User: The target is Enterocin A immunity protein from Streptococcus.

Target sequence: MSALKWFSGGKNRKKEAVRILDLLIASHAQGYNQSQHFIKVLHQYQDELQSNGTSVPLIISRINVELASVLKEGKITVTPQESDYLKQLRAVSNIRYGY

Starting minibinder: SNAANLIPVDVAGVARHGGKILTVRVRAKAKSPEEAAENRELATIMVEDLLNVFRQGSPKDVREHIAFLRRIAERNRFTFSPKQ

Structure prediction before any mutation:
């Protein structure tokens, strides 16, 4: 595994993903139909990203799948703004880095 | 309102990396257009993320992500078919 490939995108991806998760948590926590389960999952993945773990792109890929599954399974309602944040988070995982 | 009206959802992808090819397919059925849209969104995310892991990760990362996606598919009653 090339360390350059992971490092060239990892630090920026981590910052962007954490920022988006902050926005999601803040927005959802202020809503009428907030889901504590959704907020808990968001916090858990944010904590995982901020740990000294490796493989940031893999973690972001798991986050995107898990959040989509959680929203579907729990029939959790999100605002249009939160839906846009989720799309931005997916875009972070789709950004290809390296030469 | 019967089972014959289930809406099929079928999302597939292919990627080439390091002289290897990965194909992946996620299939689901839905009772309504709304459920079909939800299933398609999740299936699309599952396919796209696996292809990204295939291009960027180690073989171990790919195996672990496939195992993760099998669990997601089982929870959602999707059919998940990765092939290398």
């Amino acid at each position: 595994m090339s360390a350059l490939k992971w490092f060239s995108g990892g630090k920026n991806r981590k910052k962007e993903a954490v920022r988006i998760l902050d926005l999601l948590i803040a927005s959802h926590a202020q809503g009428y139909n907030q889901s504590q389960h959704f907020i808990k999952v968001l916090h858990q993945y944010q904590d995982e990203l901020q740990s000294n773990g490796t493989s940031v792109p893999l973690i972001i890929s798991r986050i995107n799948v898990e959040l989509a599954s959680v929203l579907k399974e729990g029939k959790i309602t999100v605002t249009p703004q939160e839906s846009d944040y989720l799309k931005q988070l997916r875009a972070v995982s789709n950004i290809r880095y390296g030469y | 309102s019967n089972a014959a009206n289930l809406i099929p959802v079928d999302v597939a992808g292919v990627a080439r990396h390091g002289g290897k090819i990965l194909t992946v397919r996620v299939r689901a059925k839905a009772k309504s257009p709304e459920e079909a849209a939800e299933n398609r969104e999740l299936a699309t995310i599952m396919v796209e993320d696996l292809l990204n892991v295939f291009r960027q990760g180690s073989p171990k990362d790919v195996r672990e992500h496939i195992a993760f996606l099998r669990r997601i598919a089982e929870r959602n009653r999707f059919t998940f078919s990765p092939k290398q």

Structures and outcomes alike are computed, with each effect judged from a predicted interface rather than measured.

What do the binder substitutions Glu38Ile, Met46Gln and Asn76Phe do?

Advisor: Predicted affinity decreases sharply, so the starting design remains the template. Binder Asn76 originally hydrogen-bonds to target Ser69 and Lys72, which a phenylalanine side chain cannot do. Binder Glu38 and Met46 only graze the target. The variant has no reliable predicted placement, and no single substitution can be blamed.

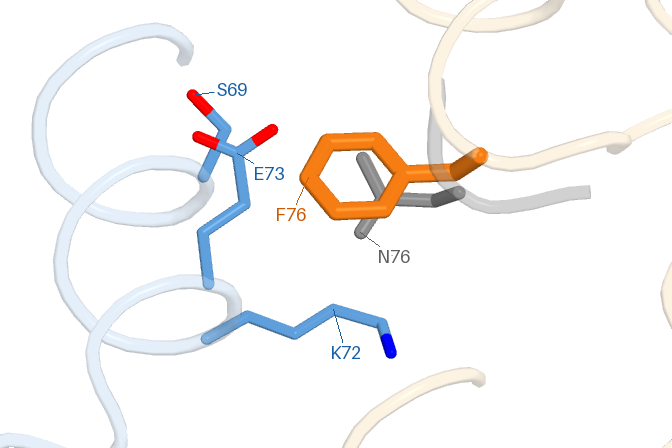
Asn76Phe, with the old side chain gray, the new one orange, and target Ser69, Lys72 and Glu73 blue. Throughout, dashed lines are the polar contacts of just the one model drawn; some don't hold up in repeat predictions, and the text doesn't count them.

User: What about Gln56Trp, in the binder's first helix?

Advisor: Predicted binding is essentially unchanged. A hydrogen bond to target Arg13 gives way to nonpolar contact with target Pro57 and Ile95, perhaps an even trade. The template keeps glutamine.

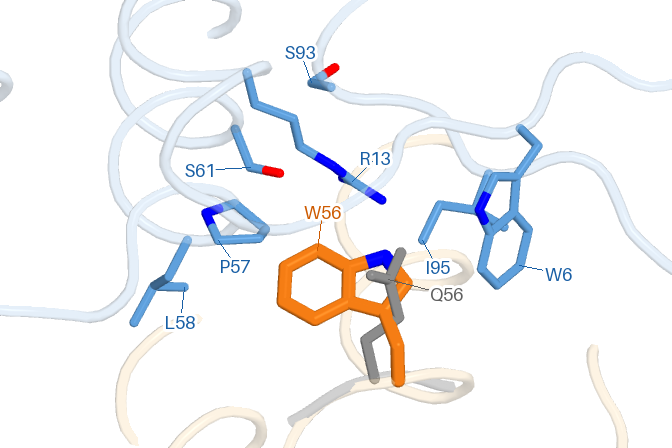
Gln56Trp near target Arg13, Pro57 and Ile95.

User: And Leu42Ala, Asn52Asp and Arg75Asp?

Advisor: This variant is strongly disfavored by the calculation. In the template, Leu42 rests against target Ala68 and Ser69, Asn52 hydrogen-bonds to the target's Ser93 backbone, and Arg75 pairs with target Glu66 and Glu73. Lost bulk and charge repulsion could both contribute, but the new complex is too uncertain to tell.

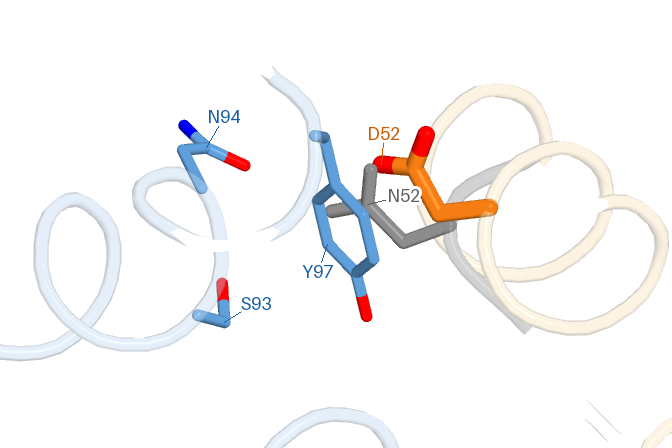
Asn52Asp beside target Ser93, Asn94 and Tyr97.

User: How do Leu42Tyr, Ile45Gln and Gln56Tyr fare?

Advisor: Predicted binding is much weaker, with no dependable bound arrangement. Tyrosine may crowd the space binder Leu42 occupies, while glutamine puts a polar group where binder Ile45 meets target Asn64, Val65 and Arg90. Binder Gln56, the partner of target Arg13, is also replaced, so the cause is unresolved.

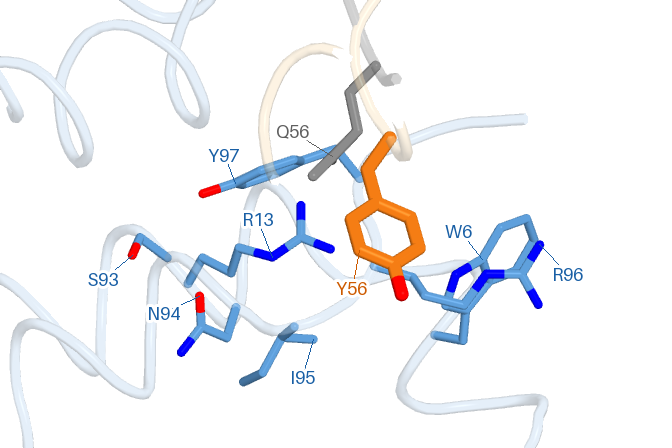
Gln56Tyr near target Arg13, Ser93 and Ile95.

User: What happens with Asp61Tyr, His65Gln and Ile72Val, in the second helix?

Advisor: The variant ranks about level with the template, which stays. Binder position 61 remains peripheral, Gln65 loosens histidine's contact with target Leu58, Ser61 and Arg62, and valine keeps target Val65 but loses Ser69. A new hydrogen bond from binder Asp49 to target Ser61 may compensate.

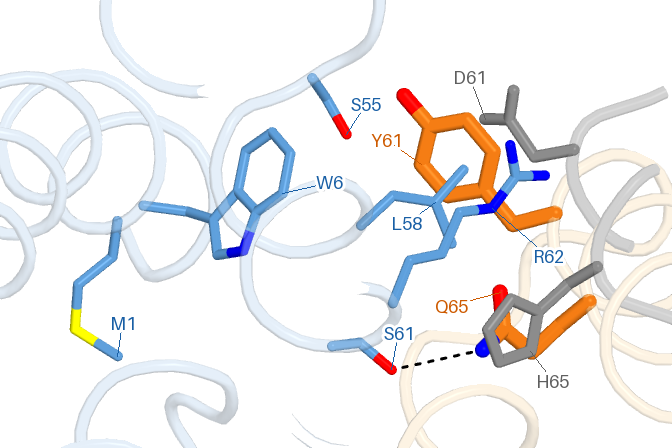
His65Gln and Asp61Tyr with target Ser55, Leu58, Ser61 and Arg62.

User: And His65Phe alone?

Advisor: Predicted affinity increases, and this becomes the template. Phenylalanine lies against the same target residues as histidine: Leu58, Ser61 and Arg62. Its nonpolar ring probably better suits the leucine and the hydrocarbon stretch of the arginine.

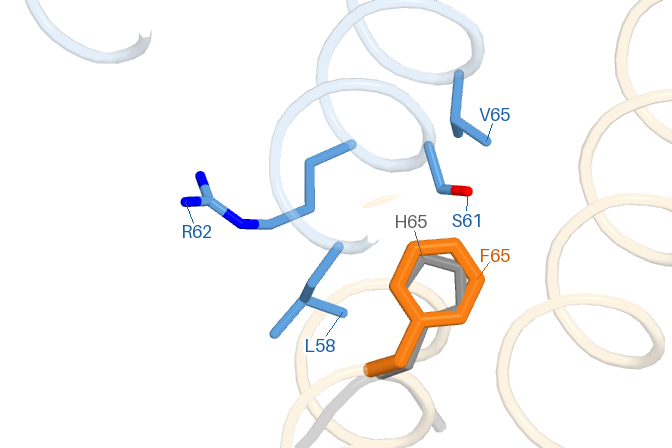
His65Phe with target Leu58, Ser61, Arg62 and Val65.

User: What does Gln56Glu do?

Advisor: Predicted affinity holds about steady, so glutamine stays. The hydrogen bond to target Arg13 becomes a salt bridge, whose attraction may be offset by the cost of stripping water from the charges.

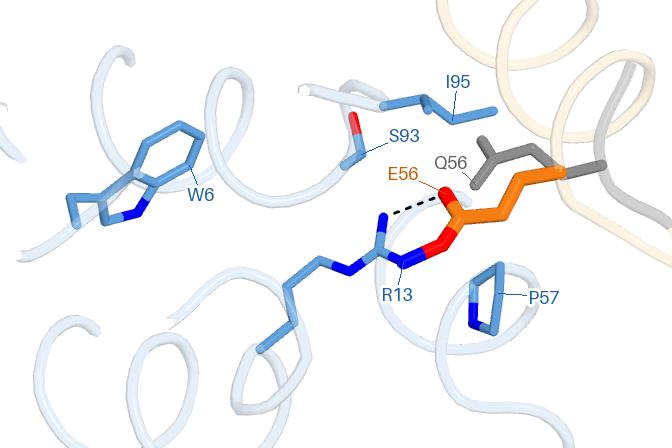
Gln56Glu near target Arg13, Ser93 and Ile95.

User: How about Asn39Asp?

Advisor: The calculation shows no clear preference, and the template stands. Asparagine only brushes target Lys72, whereas aspartate forms a salt bridge with it. Binder Phe78 meanwhile loses contact with that lysine, possibly cancelling any gain.

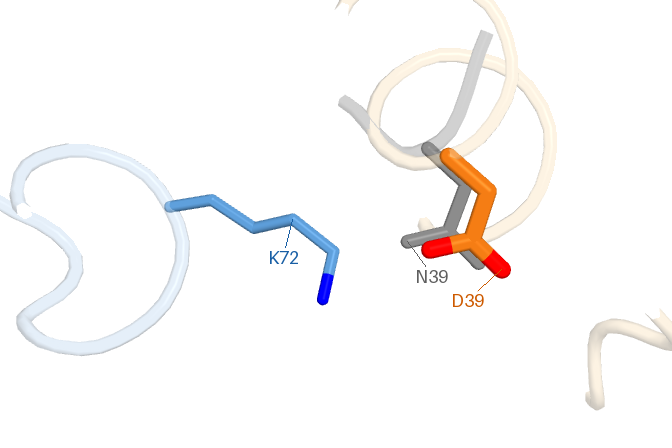
Asn39Asp beside target Lys72.

User: What follows from Leu42Ile, Phe65Ile and Phe68Trp?

Advisor: Predicted binding is reduced, and the variant is set aside. Binder Ile42 adds contact with target Lys72, and Trp68 with target Glu66. However, binder Ile65 retains only target Leu58, giving up Ser61 and Arg62. Losing the ring's broad coverage is a plausible cause, though it is not isolated.

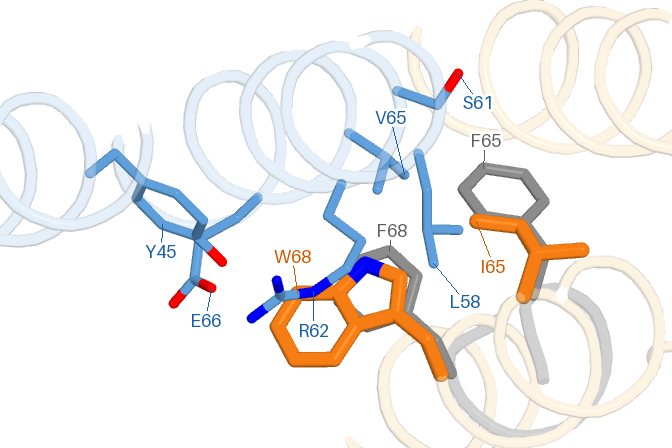
Phe68Trp and Phe65Ile with target Leu58, Ser61, Arg62, Val65 and Glu66.

User: And Ile45Val, Leu51Asn and Glu74Lys?

Advisor: This variant ranks higher and becomes the template. Valine keeps isoleucine's contacts with target Asn64, Val65 and Arg90, while binder positions 51 and 74 make no consistent target contact before or after. Hydrogen bonds appear from binder Asp49 to target Ser61, and from binder Asn52 and Gln56 to target Ser93. The first helix may settle more snugly, but the credit belongs to the group.

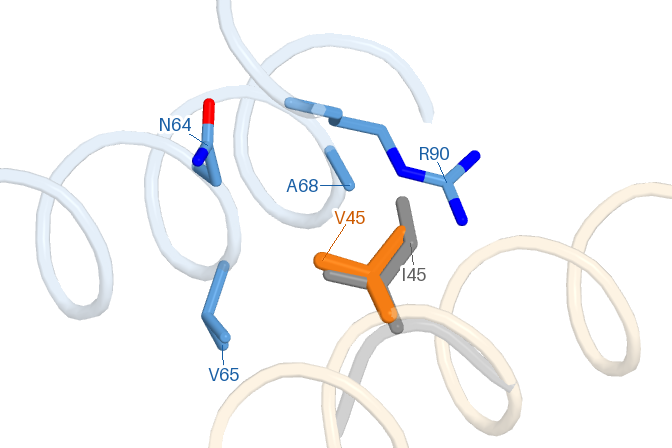
Ile45Val with target Asn64, Val65, Ala68 and Arg90.

User: What about Leu42Ile, Asp49Gln and Gly57Leu?

Advisor: Predicted binding is improved, and all three enter the template. The longer, neutral Gln49 keeps aspartate's hydrogen bonds to target Ser61 and Ser93 and adds one to Asn64. In the binder's loop, Leu57 reaches target Pro57 and Leu58, a nonpolar patch that glycine leaves unused. Binder Ile42 again extends to target Lys72. Any of these may help, although Ile42 also appears in a disfavored variant.

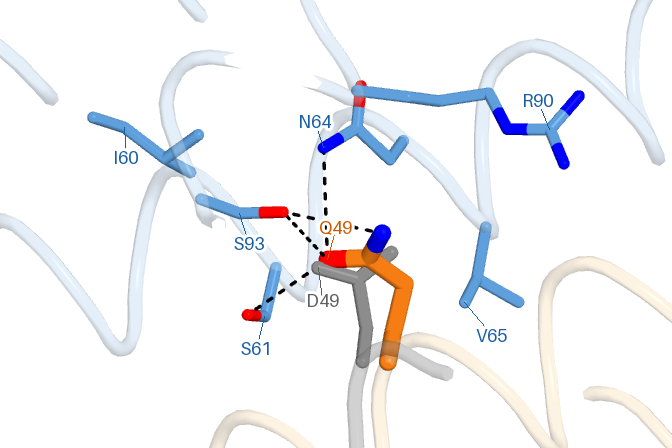
Asp49Gln with target Ser61, Asn64, Val65 and Ser93.

User: How does Arg75Ile compare?

Advisor: Predicted binding is about the same, and arginine is retained. Isoleucine gives up salt bridges to target Glu66 and Glu73 and a hydrogen bond to Ser69, suggesting that these add little net benefit in this template.

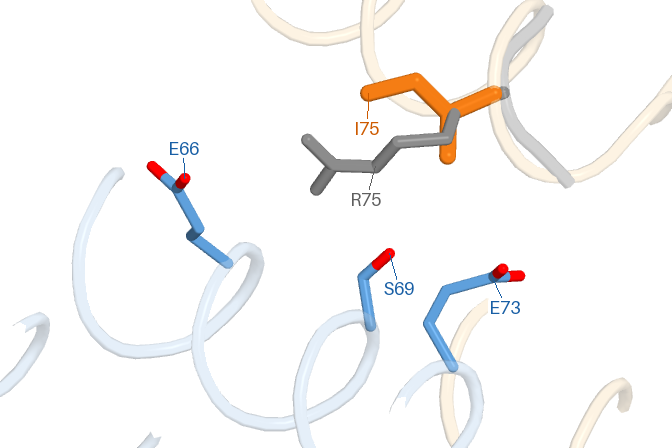
Arg75Ile near target Glu66, Ser69 and Glu73.

User: And Arg75Lys?

Advisor: It ranks alongside the template and is not adopted. Lysine preserves both salt bridges but loses the hydrogen bond to target Ser69, consistent with a tolerant position.

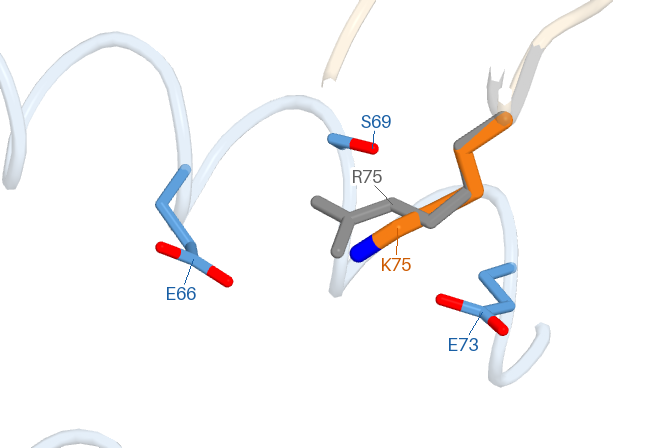
Arg75Lys near target Glu66, Ser69 and Glu73.

User: What do Glu35Asp, Glu38Arg and Ile72Leu do?

Advisor: Predicted affinity hardly moves, leaving the template in place. The shorter binder Asp35 loses the salt bridge to target Lys72, and binder Leu72 keeps target Val65 but not Glu66 or Ser69. Binder Arg38 adds hydrogen bonds to the target backbone at Leu71 and Ile76, which may balance those losses.

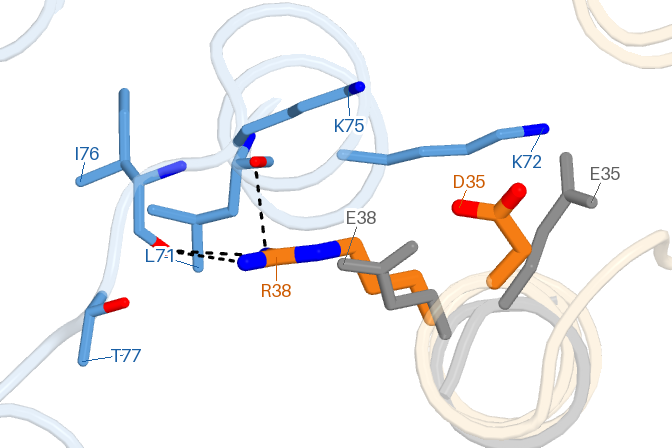
Glu38Arg and Glu35Asp with target Leu71, Lys72, Lys75 and Ile76.

User: How about Glu38Phe, Met46Ile and Gln56Thr?

Advisor: The combination is neither favored nor disfavored by the calculation, so the template stays. Phenylalanine extends contact from target Lys72 to Leu71 and Lys75, and isoleucine replaces methionine against target Val65. Threonine still touches target Ile95 but loses the hydrogen bonds to Arg13 and Ser93. Added packing may make up for them.

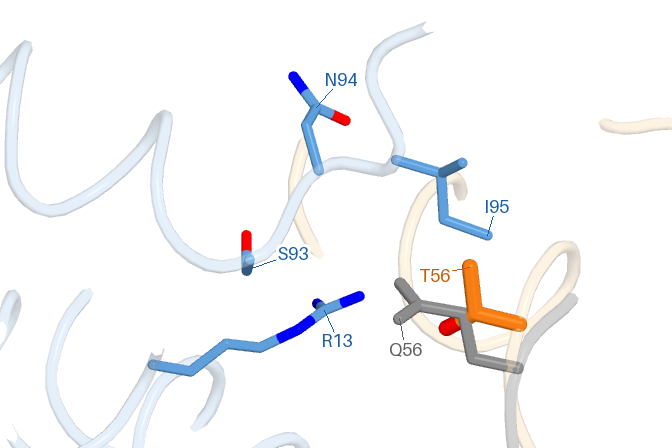
Gln56Thr near target Arg13, Ser93, Asn94 and Ile95.

User: And Glu48Asp, Gln49Arg and Leu57Val?

Advisor: Predicted binding is effectively unchanged, and none is carried forward. Aspartate loses the salt bridge to target Arg90, and valine only skims target Pro57 and Leu58. Arginine still lies across target Ser61, Asn64 and Val65, now hydrogen-bonding to Ser93, Asn94 and the Arg90 backbone, perhaps offsetting the shortened side chains.

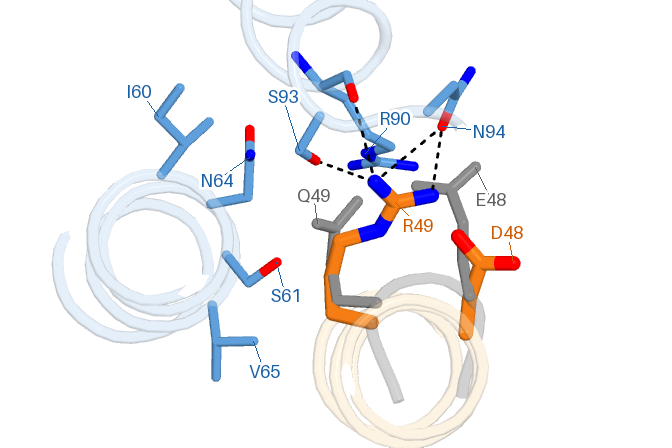
Gln49Arg and Glu48Asp with target Ser61, Asn64, Arg90, Ser93 and Asn94.

User: Which design ranks highest overall?

Advisor: The template carrying Leu42Ile, Ile45Val, Asp49Gln, Leu51Asn, Gly57Leu, His65Phe and Glu74Lys. Its predicted binding is far stronger than the starting design's, and its interface is modelled with confidence.

Final sequence: SNAANLIPVDVAGVARHGGKILTVRVRAKAKSPEEAAENREIATVMVEQLNNVFRQLSPKDVREFIAFLRRIAKRNRFTFSPKQ

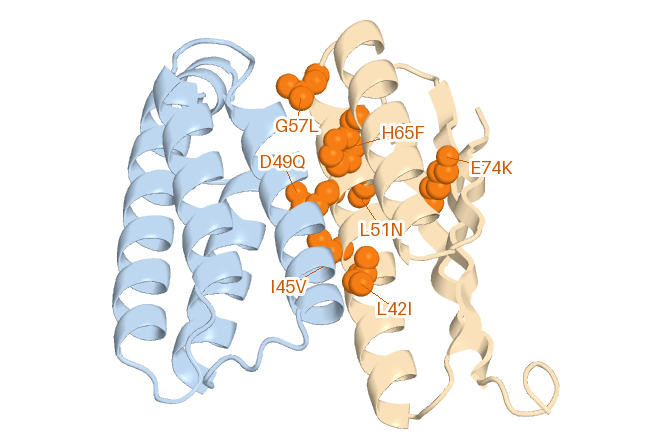
The final complex, with the target pale blue, the binder pale orange and side chains that differ from the start as orange spheres.

User: What does this target want from a binder?

Advisor: The predictions favor two helices laying nonpolar side chains along the target surface from Pro57 to Ser69. Phenylalanine at binder position 65 has the clearest support, since it improves predicted binding alone. Binder Val45, Met46, Phe68, Leu69 and Ile72 surround target Val65, with binder Ile42 and Leu57 at either end of the patch.

Hydrogen-bonding side chains complement this core: binder Gln49 engages target Ser61, Asn64 and Ser93, binder Asn52 meets target Ser93, and binder Asn76 meets target Ser69. The gains involving binder positions 42, 45, 49 and 57 come only from combinations. Binder positions 56 and 75 tolerate several side chains, and new salt bridges from 39 or 56 bring no clear predicted gain.

The calculation disfavors combinations that greatly shrink or enlarge binder position 42, make 45 or 46 polar, put aspartate at 52 and 75, place phenylalanine at 76, or pair isoleucine at 65 with tryptophan at 68. These are patterns to avoid, though none is individually established as the cause.